# Reading a phage protein's surface, one nanobody swap at a time

The surface covered here is a mixed one. A helix offers charged and polar side chains around a greasy isoleucine, neighbouring strands add leucine, valine and glutamate, and a small loop exposes glycine and backbone. It belongs to a SWIM-type domain-containing protein from an uncultured Caudovirales phage, and the binder is a nanobody. Every structure and every verdict below comes from computation; nothing was measured at the bench.

Target sequence: MKGAPSMPDWRTLQLFLENDGVHEVEADSEDYQKMRCTCPMYKSGRRCKHMRYVRKRLEENGGTYSIQIPSEVADDVVVSAMKDPAVFRQFIIDHAKIEVIE

Starting nanobody: EVQLVESGGGVVQPGGSLRLSCAASGSVYRIYFMAWYRQAPGKQRELVALISSSGAIISADSVKGRFTISRVNAKDTVYLQMNSLRPEDTALYYCYMDEPGEDGPEQYWGQGTLVTVSS

Predicted complex (target, then binder):
């Protein structure tokens, strides 16, 4: 395999509450067509419901993912959290809607 | 490396109360959140309540108003205060923790503590 890939800069897009724990879909910050999920279905090489959910929302929004955040969260807090993946993930856990899909 | 130890389970009559605790031991980095799950006989495991390190809380609809999750930051300990217990709350209760790891977030489960609600 040639053309060694650059290391993705994974950013949390959406958390999901499942019976076997919390899973998430992440995208590369430089190429959001590169996505992955932490769930067992995706890790086994199969297409999972979480990825279908995120892709559908991306298509509906013209290629961007809209993270729902309460309006009282200041814009500078959001911008600061986006600088670091771990800080951003904590921000998502604290403020964003966590989905349950069937 | 990280180990979660639950305690506080037992047998209680309907309408009674119990308080579960879960302590993390071993080397921990910074916790994203801690949570309680439960699994009743013949049922799938389900989330009961989750508390983030900043204090944000999510609870299952079936326990809202009856169960309260809380945590003590200095001790990496989470509690579940269970009031107005019902027979359908009978289950094995598991502690769950999510923290940063070298290769992304890492998750840990406790062994479980049994709660039995019966007259």
């Amino acid at each position: 395999m040639k053309g060694a890939p650059s290391m993705p800069d994974w950013r949390t897009l959406q958390l999901f509450l499942e019976n076997d724990g919390v899973h998430e879909v992440e995208a590369d910050s430089e190429d959001y067509q590169k996505m992955r999920c932490t769930c067992p279905m995706y890790k086994s090489g199969r297409r999972c419901k979480h990825m279908r959910y995120v892709r559908k929302r991306l298509e509906e929004n013209g290629g961007t993912y809209s993270i729902q955040i309460p309006s009282e969260v200041a814009d500078d807090v959001v911008v600061s959290a986006m600088k670091d993946p771990a800080v951003f993930r904590q921000f998502i856990i604290d403020h964003a809607k966590i989905e349950v899909i069937e | 490396e990280v180990q979660l130890v639950e305690s506080g389970g037992g047998v209680v009559q309907p309408g009674g109360s119990l308080r579960l605790s879960c302590a993390a031991s071993g080397s921990v980095y910074r916790i994203y959140f801690m949570a309680w799950y439960r699994q009743a006989p013949g049922k799938q495991r389900e989330l009961v309540a989750l508390i983030s390190s900043s204090g944000a809380i999510i609870s299952a609809d079936s326990v809202k108003g009856r169960f309260t999750i809380s945590r003590v930051n200095a001790k990496d300990t989470v509690y579940l205060q269970m009031n107005s217990l019902r027979p359908e709350d009978t289950a094995l209760y598991y502690c769950y923790m999510d923290e940063p790891g070298e290769d992304g977030p890492e998750q840990y489960w406790g062994q479980g503590t049994l709660v039995t609600v019966s007259s």

Numbering runs sequentially along each chain, so it may differ from standard antibody schemes. In the starting model, the nanobody's first binding loop (CDR1) lays Tyr32 and Phe33 near the target's helix residue Ile93. CDR2 reaches Gln90 through Ser53 and greasy Leu17 and Ile98 through Ile58. In CDR3, Tyr96 covers the target's Gly21 and Val22. This design is the first incumbent; each variant is built on the incumbent of the moment.

## Tyr32Gly and Tyr96Asn

Problem: What happens when a CDR1 tyrosine becomes glycine and a CDR3 tyrosine becomes asparagine?

Solution: This variant is much less likely to bind, by the model, and the incumbent stays. Tyr32 had packed against the target's Arg89, Gln90 and Ile93, while Tyr96 covered Gly21 and Val22 and hydrogen-bonded to Val22's backbone. The new side chains have no reliable placement. Losing two large aromatic groups together may cost too much contact, though neither swap is tested alone.

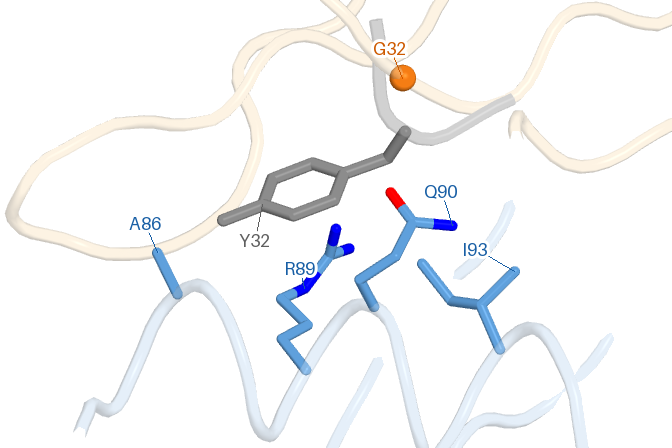
Tyr32Gly laid onto the earlier pose, old side chain gray, new one orange, and target residues Ala86, Arg89, Gln90 and Ile93 blue. In every panel, a dashed line is a polar contact in that particular model; the description keeps to bonds found in a majority of the models.

## Ser54Gly and Asp98Gly

Problem: Can CDR2 and CDR3 each take a glycine in place of a small polar or acidic residue?

Solution: The pair is expected to hurt badly, so the incumbent is kept. Ser54 only grazed the target's Asp94, and Asp98 had no steady partner. With so little contact to lose, the contacts don't explain the size of the drop.

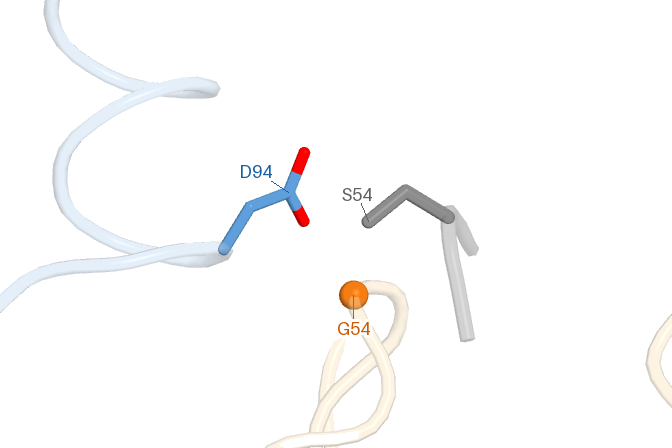
Ser54Gly beside the target's Asp94.

## Arg30Leu, Tyr32Gln, Ser52Phe and Ser54His

Problem: How does the binder respond to two swaps in CDR1 and two in CDR2?

Solution: By the model, this variant is about as likely to bind as the incumbent, which remains. Leu30 gives up a hydrogen bond to the target's Gln90, but Gln32 now bonds to Arg89 and Gln90. Phe52 packs on Ile93, His54 bonds to Ile93's backbone and rests on Asp94, and the binder's unchanged Pro100 meets Ala86. The new contacts may simply offset what was lost.

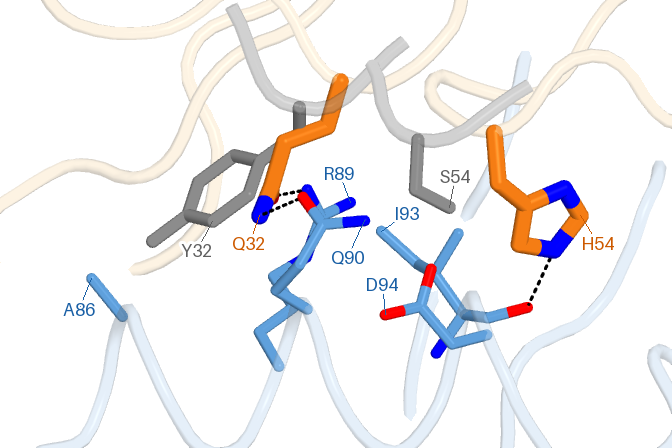
Tyr32Gln and Ser54His near the target's Ala86, Arg89, Gln90, Ile93 and Asp94.

## Tyr96Trp and Pro105Thr

Problem: Does a bigger aromatic suit CDR3 position 96, with threonine replacing proline further along the loop?

Solution: It is expected to be a far weaker binder, and the incumbent stands. Tyr96 had covered Gly21 and Val22 and bonded to Val22's backbone; Pro105 merely brushed Glu24 and Arg89. Neither replacement settles into a trustworthy position. Tryptophan's extra bulk may be hard to fit here, but Pro105Thr came along too.

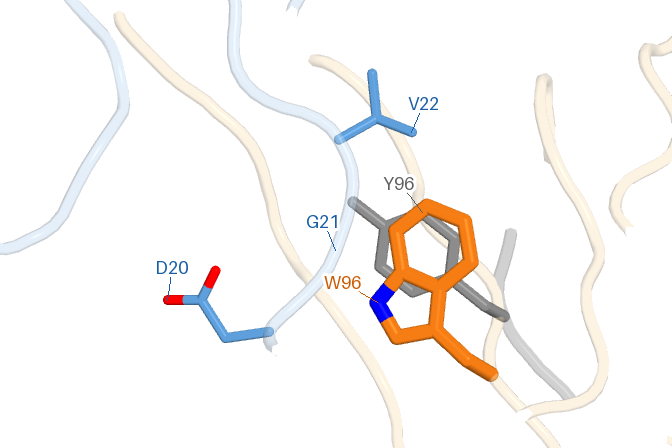
Tyr96Trp at the target's Asp20, Gly21 and Val22.

## Tyr32His, Phe33Tyr, Ser54Glu and Asp98Asn

Problem: What do four swaps spread over all three binding loops do together?

Solution: They make binding much less likely, by the model, so nothing is carried forward. Tyr32 and Phe33 had shared Ile93, with Phe33 also on Val22, and the model no longer places either position confidently. One possible contributor is Glu54, whose negative charge would sit near the target's Asp94.

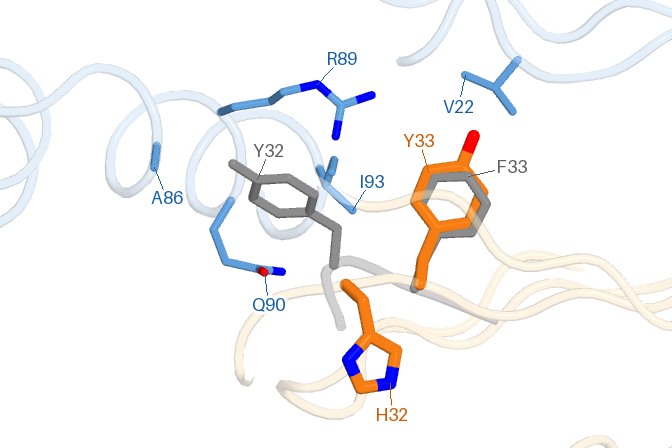
Phe33Tyr and Tyr32His laid onto the earlier pose, with the target's Val22, Ala86, Arg89, Gln90 and Ile93.

## Tyr32Asn, Ser54Ile, Ala56Pro and Pro105Glu

Problem: Can CDR1 lose an aromatic while CDR2 gains isoleucine and proline, and CDR3 gains an acid?

Solution: The combination is expected to hurt severely; the incumbent holds. Tyr32's packing on Arg89, Gln90 and Ile93 has no dependable replacement. Asparagine is smaller and not aromatic, which may contribute, but the four swaps cannot be separated.

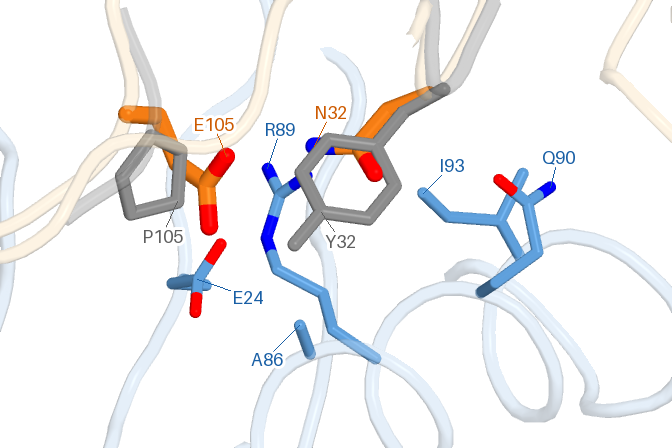
Tyr32Asn and Pro105Glu laid onto the earlier pose, with the target's Glu24, Ala86, Arg89, Gln90 and Ile93.

## Tyr32Arg and Ser52Met

Problem: What if CDR1 position 32 carries a positive charge and CDR2 position 52 a longer, greasy side chain?

Solution: No clear change is expected, and the incumbent stays. Arg32 forms a salt bridge with the target's Glu24 and still packs on Ile93, but leaves Arg89 and Gln90. Met52 reaches Ile98, and the backbone of the binder's Asp103 bonds to the target's Lys43. Arg32's charge also matches that of nearby Arg89, which may blunt the gain.

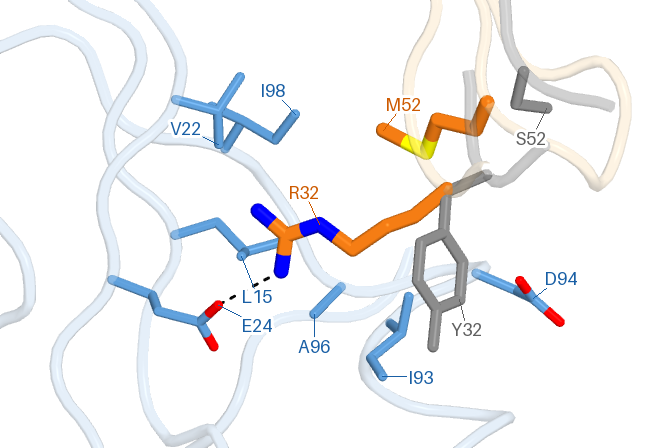
Tyr32Arg and Ser52Met among the target's Leu15, Val22, Glu24, Ile93, Asp94, Ala96 and Ile98.

## Tyr32Asp and Pro100Leu

Problem: And if position 32 turns negative instead, while CDR3's Pro100 becomes leucine?

Solution: This variant is much more likely to bind, by the model, and becomes the new incumbent. Asp32 forms a salt bridge with the target's Arg89 and keeps packing on Ile93. Leu100 also packs on Arg89, where Pro100 had no steady contact. Opposite charges at position 32 plausibly help, though the two swaps share the credit.

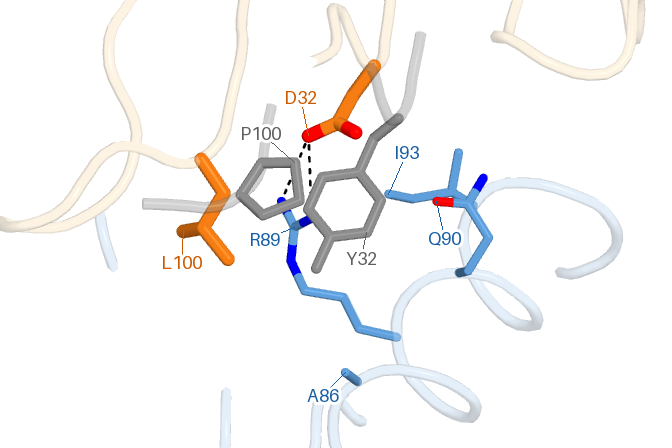
Tyr32Asp and Pro100Leu around the target's Ala86, Arg89, Gln90 and Ile93.

## Ile58Arg and Tyr96His

Problem: Does the new incumbent accept arginine at the end of CDR2 and histidine in CDR3?

Solution: As a pair, these are expected to make a far weaker binder, so both are dropped. Ile58 had packed on Leu17 and Ile98; Arg58 offers a hydrogen bond to Ala96's backbone instead. His96 stays on Gly21 but loses the bond to Val22's backbone. One new polar contact may not repay the lost ones.

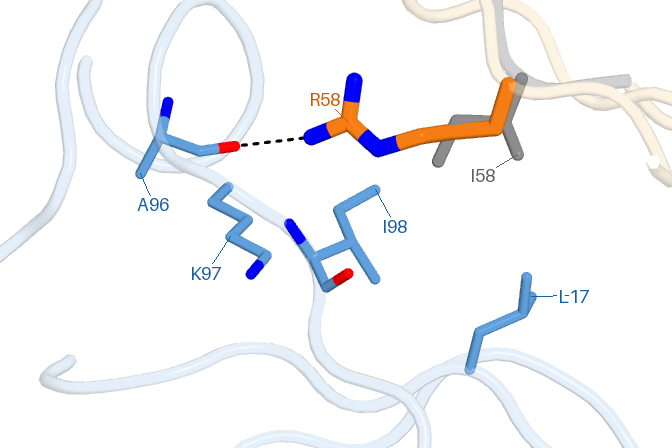
Ile58Arg near the target's Leu17, Ala96, Lys97 and Ile98.

## Leu50Gly, Tyr96Asn, Asp98Trp and Leu100Ser

Problem: Can one large new aromatic at position 98 accompany three reductions in size elsewhere?

Solution: The model rates this variant much less likely to bind, leaving the incumbent in place. Leu100's packing on Arg89 and Tyr96's contacts with Gly21 and Val22 are no longer reliably modelled, nor are Leu50's light touches on Leu17, Val22 and Ile98. The shared loss of bulk may matter more than what Trp98 adds.

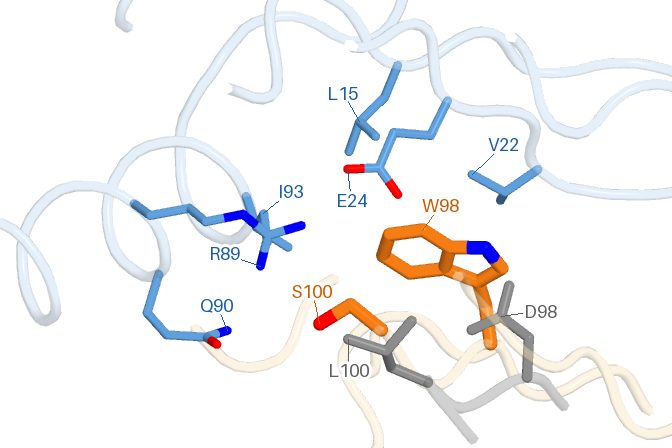
Asp98Trp and Leu100Ser with the target's Leu15, Val22, Glu24, Arg89, Gln90 and Ile93.

## Arg30Thr, Phe33Leu, Ser53Arg and Ala56Tyr

Problem: How do two CDR1 swaps combine with two bulkier CDR2 side chains?

Solution: Predicted binding is essentially level, so the incumbent remains. Leu33 keeps Val22 and Ile93 but loses Leu15 and Ile98, and Arg53 drops Ser53's bond to Gln90. In return, the binder's Ser52 bonds to Asp94 and its Asp98 forms a salt bridge with Arg89. Gains and losses seem to balance.

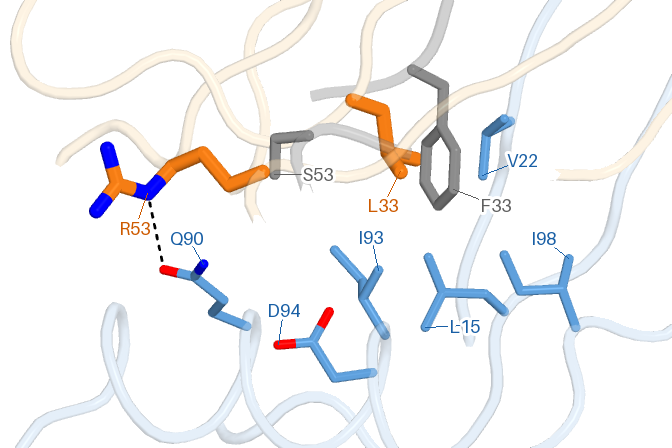
Phe33Leu and Ser53Arg by the target's Leu15, Val22, Gln90, Ile93, Asp94 and Ile98.

## Arg30Asn, Ile58Arg, Tyr96His and Asp98Tyr

Problem: Arg58 and His96 return, now with Asn30 and Tyr98. Does the company matter?

Solution: This variant is more likely to bind, by the model, and takes over as incumbent. Arg58 now bonds to the backbone of both Ile93 and Ala96 while keeping Ile98. Tyr98 packs on Val22 and bonds to Glu24, where Asp98 barely reached the target. Since Asn30 makes no steady contact, Tyr98 is the likelier reason the Arg58 and His96 pair now fares well.

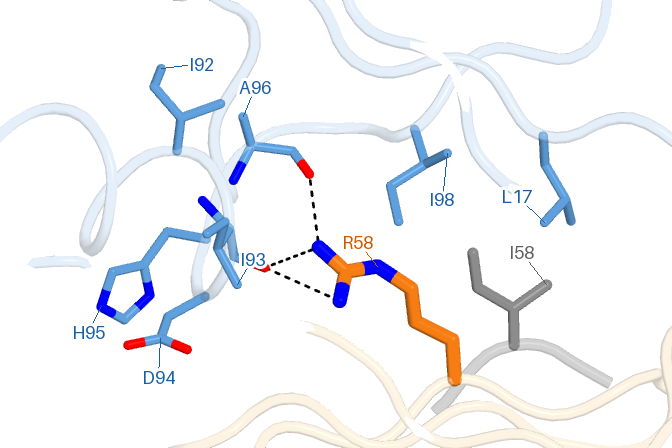
Ile58Arg against the target's Leu17, Ile92, Ile93, Asp94, His95, Ala96 and Ile98.

## Asp32Ala, Ala56Asn, Tyr98Asn and Leu100Gln

Problem: What if Asp32, Tyr98 and Leu100 all change at once, along with Ala56?

Solution: The set is expected to hurt greatly, and the incumbent survives. Ala32 keeps Ile93 but not the salt bridge with Arg89. Asn98 trades Val22 packing and the Glu24 bond for Val22's backbone, while Gln100 still holds Arg89. Arg58's backbone bonds vanish as well. Alanine's lack of charge is a plausible part of the loss.

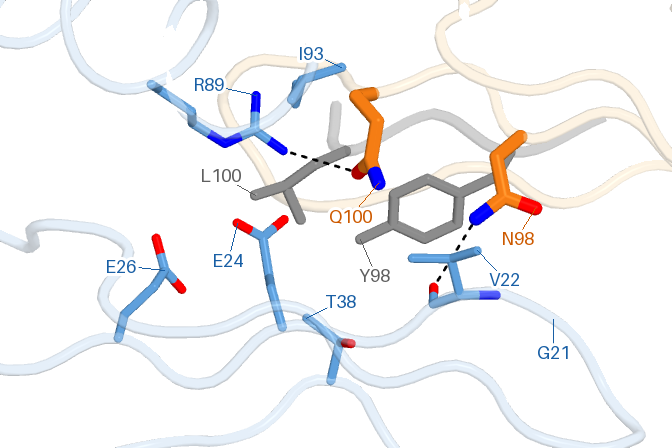
Leu100Gln and Tyr98Asn near the target's Gly21, Val22, Glu24, Glu26, Thr38, Arg89 and Ile93.

## Ser52Ala, Ser54Phe, Arg58Glu and Tyr98His

Problem: Can CDR2 give up two serines and reverse its charge at position 58, with histidine at 98?

Solution: It is expected to be a much weaker binder; the incumbent is unchanged. Ser52 and Ser54 had both bonded to the target's Asp94, and Arg58 to the backbone of Ile93 and Ala96. No replacement is placed with confidence. Glu58 brings negative charge towards Asp94's neighbourhood, which may add to the trouble.

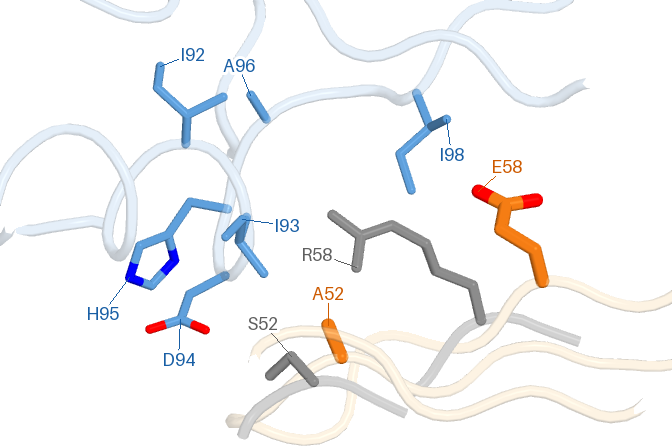
Arg58Glu and Ser52Ala near the target's Ile92, Ile93, Asp94, His95, Ala96 and Ile98.

## Ser52Gly and Ser53Ala

Problem: How much do two neighbouring CDR2 serines contribute?

Solution: Without them the variant is far less likely to bind, by the model, so the incumbent keeps both. Ser52's hydrogen bond to Asp94 and Ser53's to Gln90 disappear, and Ala53 only skims those residues. Glycine and alanine have no side-chain hydroxyl, a simple reason that fits the loss.

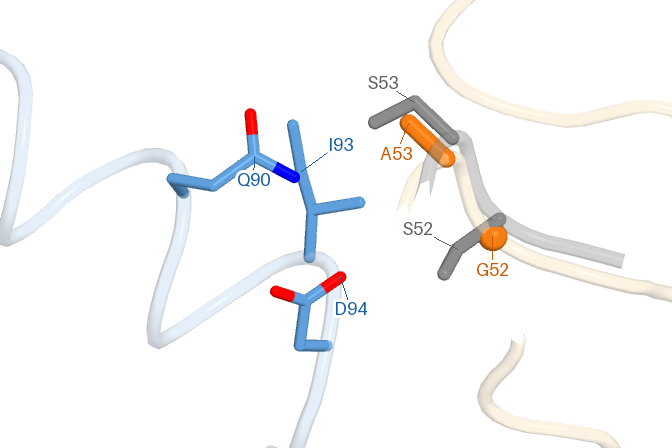
Ser53Ala and Ser52Gly facing the target's Gln90, Ile93 and Asp94.

## Ser54Arg and Gln107Ile

Problem: Does a positive charge suit CDR2 position 54, and a greasy side chain CDR3 position 107?

Solution: Together they are expected to hurt, and the incumbent stays. Arg54 packs on Gln90 and Asp94 but loses Ser54's hydrogen bond to Asp94. Ile107 abandons Gly21 and the bond to Val22's backbone, which its nonpolar side chain cannot make. The fault may lie with either swap.

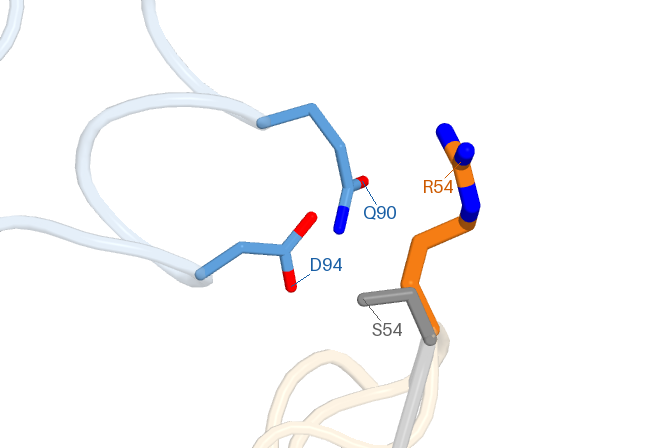
Ser54Arg beside the target's Gln90 and Asp94.

## Phe33Val, Ser53Ile, Tyr98Gly and Leu100Lys

Problem: What follows when four contact positions in the three loops change together?

Solution: The model makes this a much less likely binder, and the incumbent continues. Phe33 had packed on Leu15, Val22, Ile93 and Ile98, Tyr98 had held Val22 and Glu24, and none of the replacements is placed reliably. Lys100 would also bring a positive charge towards Arg89, a possible further cost.

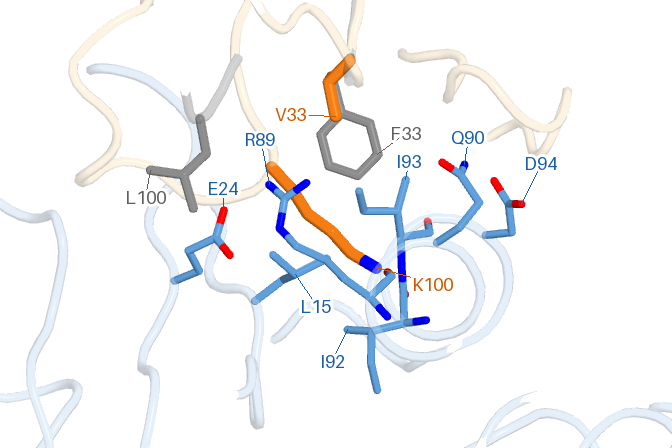
Phe33Val and Leu100Lys laid onto the earlier pose, with the target's Leu15, Glu24, Arg89, Gln90, Ile92, Ile93 and Asp94.

## Ala56Ile and Glu99Lys

Problem: What do a larger greasy side chain in CDR2 and a reversed charge in CDR3 bring?

Solution: This variant is expected to be a stronger binder and becomes the incumbent. Ile56 packs on Asp94 as Ala56 did, and Lys99, like Glu99, has no steady contact. Elsewhere, Arg58 adds a bond to Asp94's backbone and Leu100 reaches Glu24. Those gains fit the result, but don't show which swap produces them.

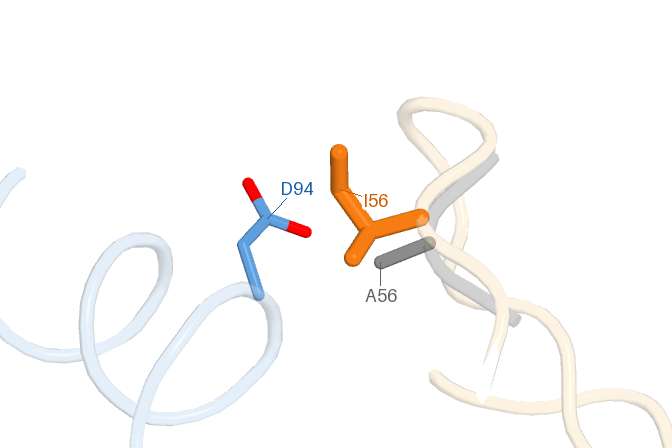
Ala56Ile against the target's Asp94.

## The finished design

The last incumbent is the best design overall, and by the model it is much more likely to bind than the starting nanobody.

Final nanobody: EVQLVESGGGVVQPGGSLRLSCAASGSVYNIDFMAWYRQAPGKQRELVALISSSGIIRSADSVKGRFTISRVNAKDTVYLQMNSLRPEDTALYYCHMYKLGEDGPEQYWGQGTLVTVSS

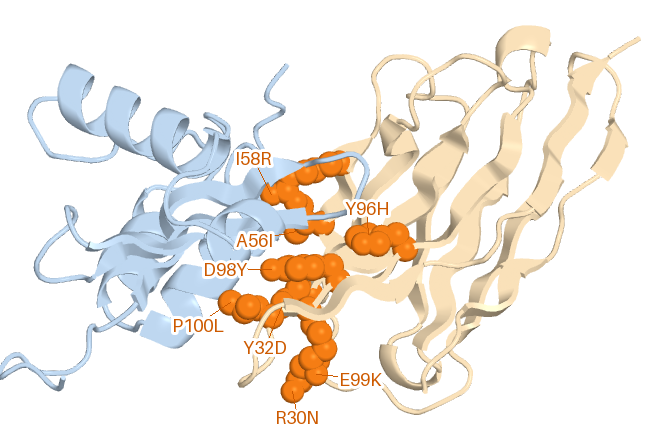
The whole final complex, target pale blue and binder pale orange, with side chains that differ from the start as orange spheres.

## What this target wants from a binder

The predictions favor a negative side chain at binder position 32, where Asp32 meets the target's Arg89, with greasy Leu100 beside it. Gln32 and Arg32 were merely tolerated before Leu100 arrived. Position 98 favors tyrosine, which can both pack on Val22 and bond to Glu24. Arg58 suits the exposed backbone from Ile93 to Ala96, but its benefit appeared only alongside Tyr98.

Small polar side chains suit the stretch facing Gln90 and Asp94. Losing Ser52 and Ser53 together is predicted to be costly, although bulkier residues at either position were tolerated in earlier backgrounds. Phe33 fills the greasy patch of Leu15, Val22, Ile93 and Ile98; leucine was tolerated there once. Gln107 suits Gly21 and Val22's backbone.

It seems wise to avoid acids near Asp94, positive charge facing Arg89, and asparagine or tryptophan at position 96, though each of these warnings comes from swaps made in groups.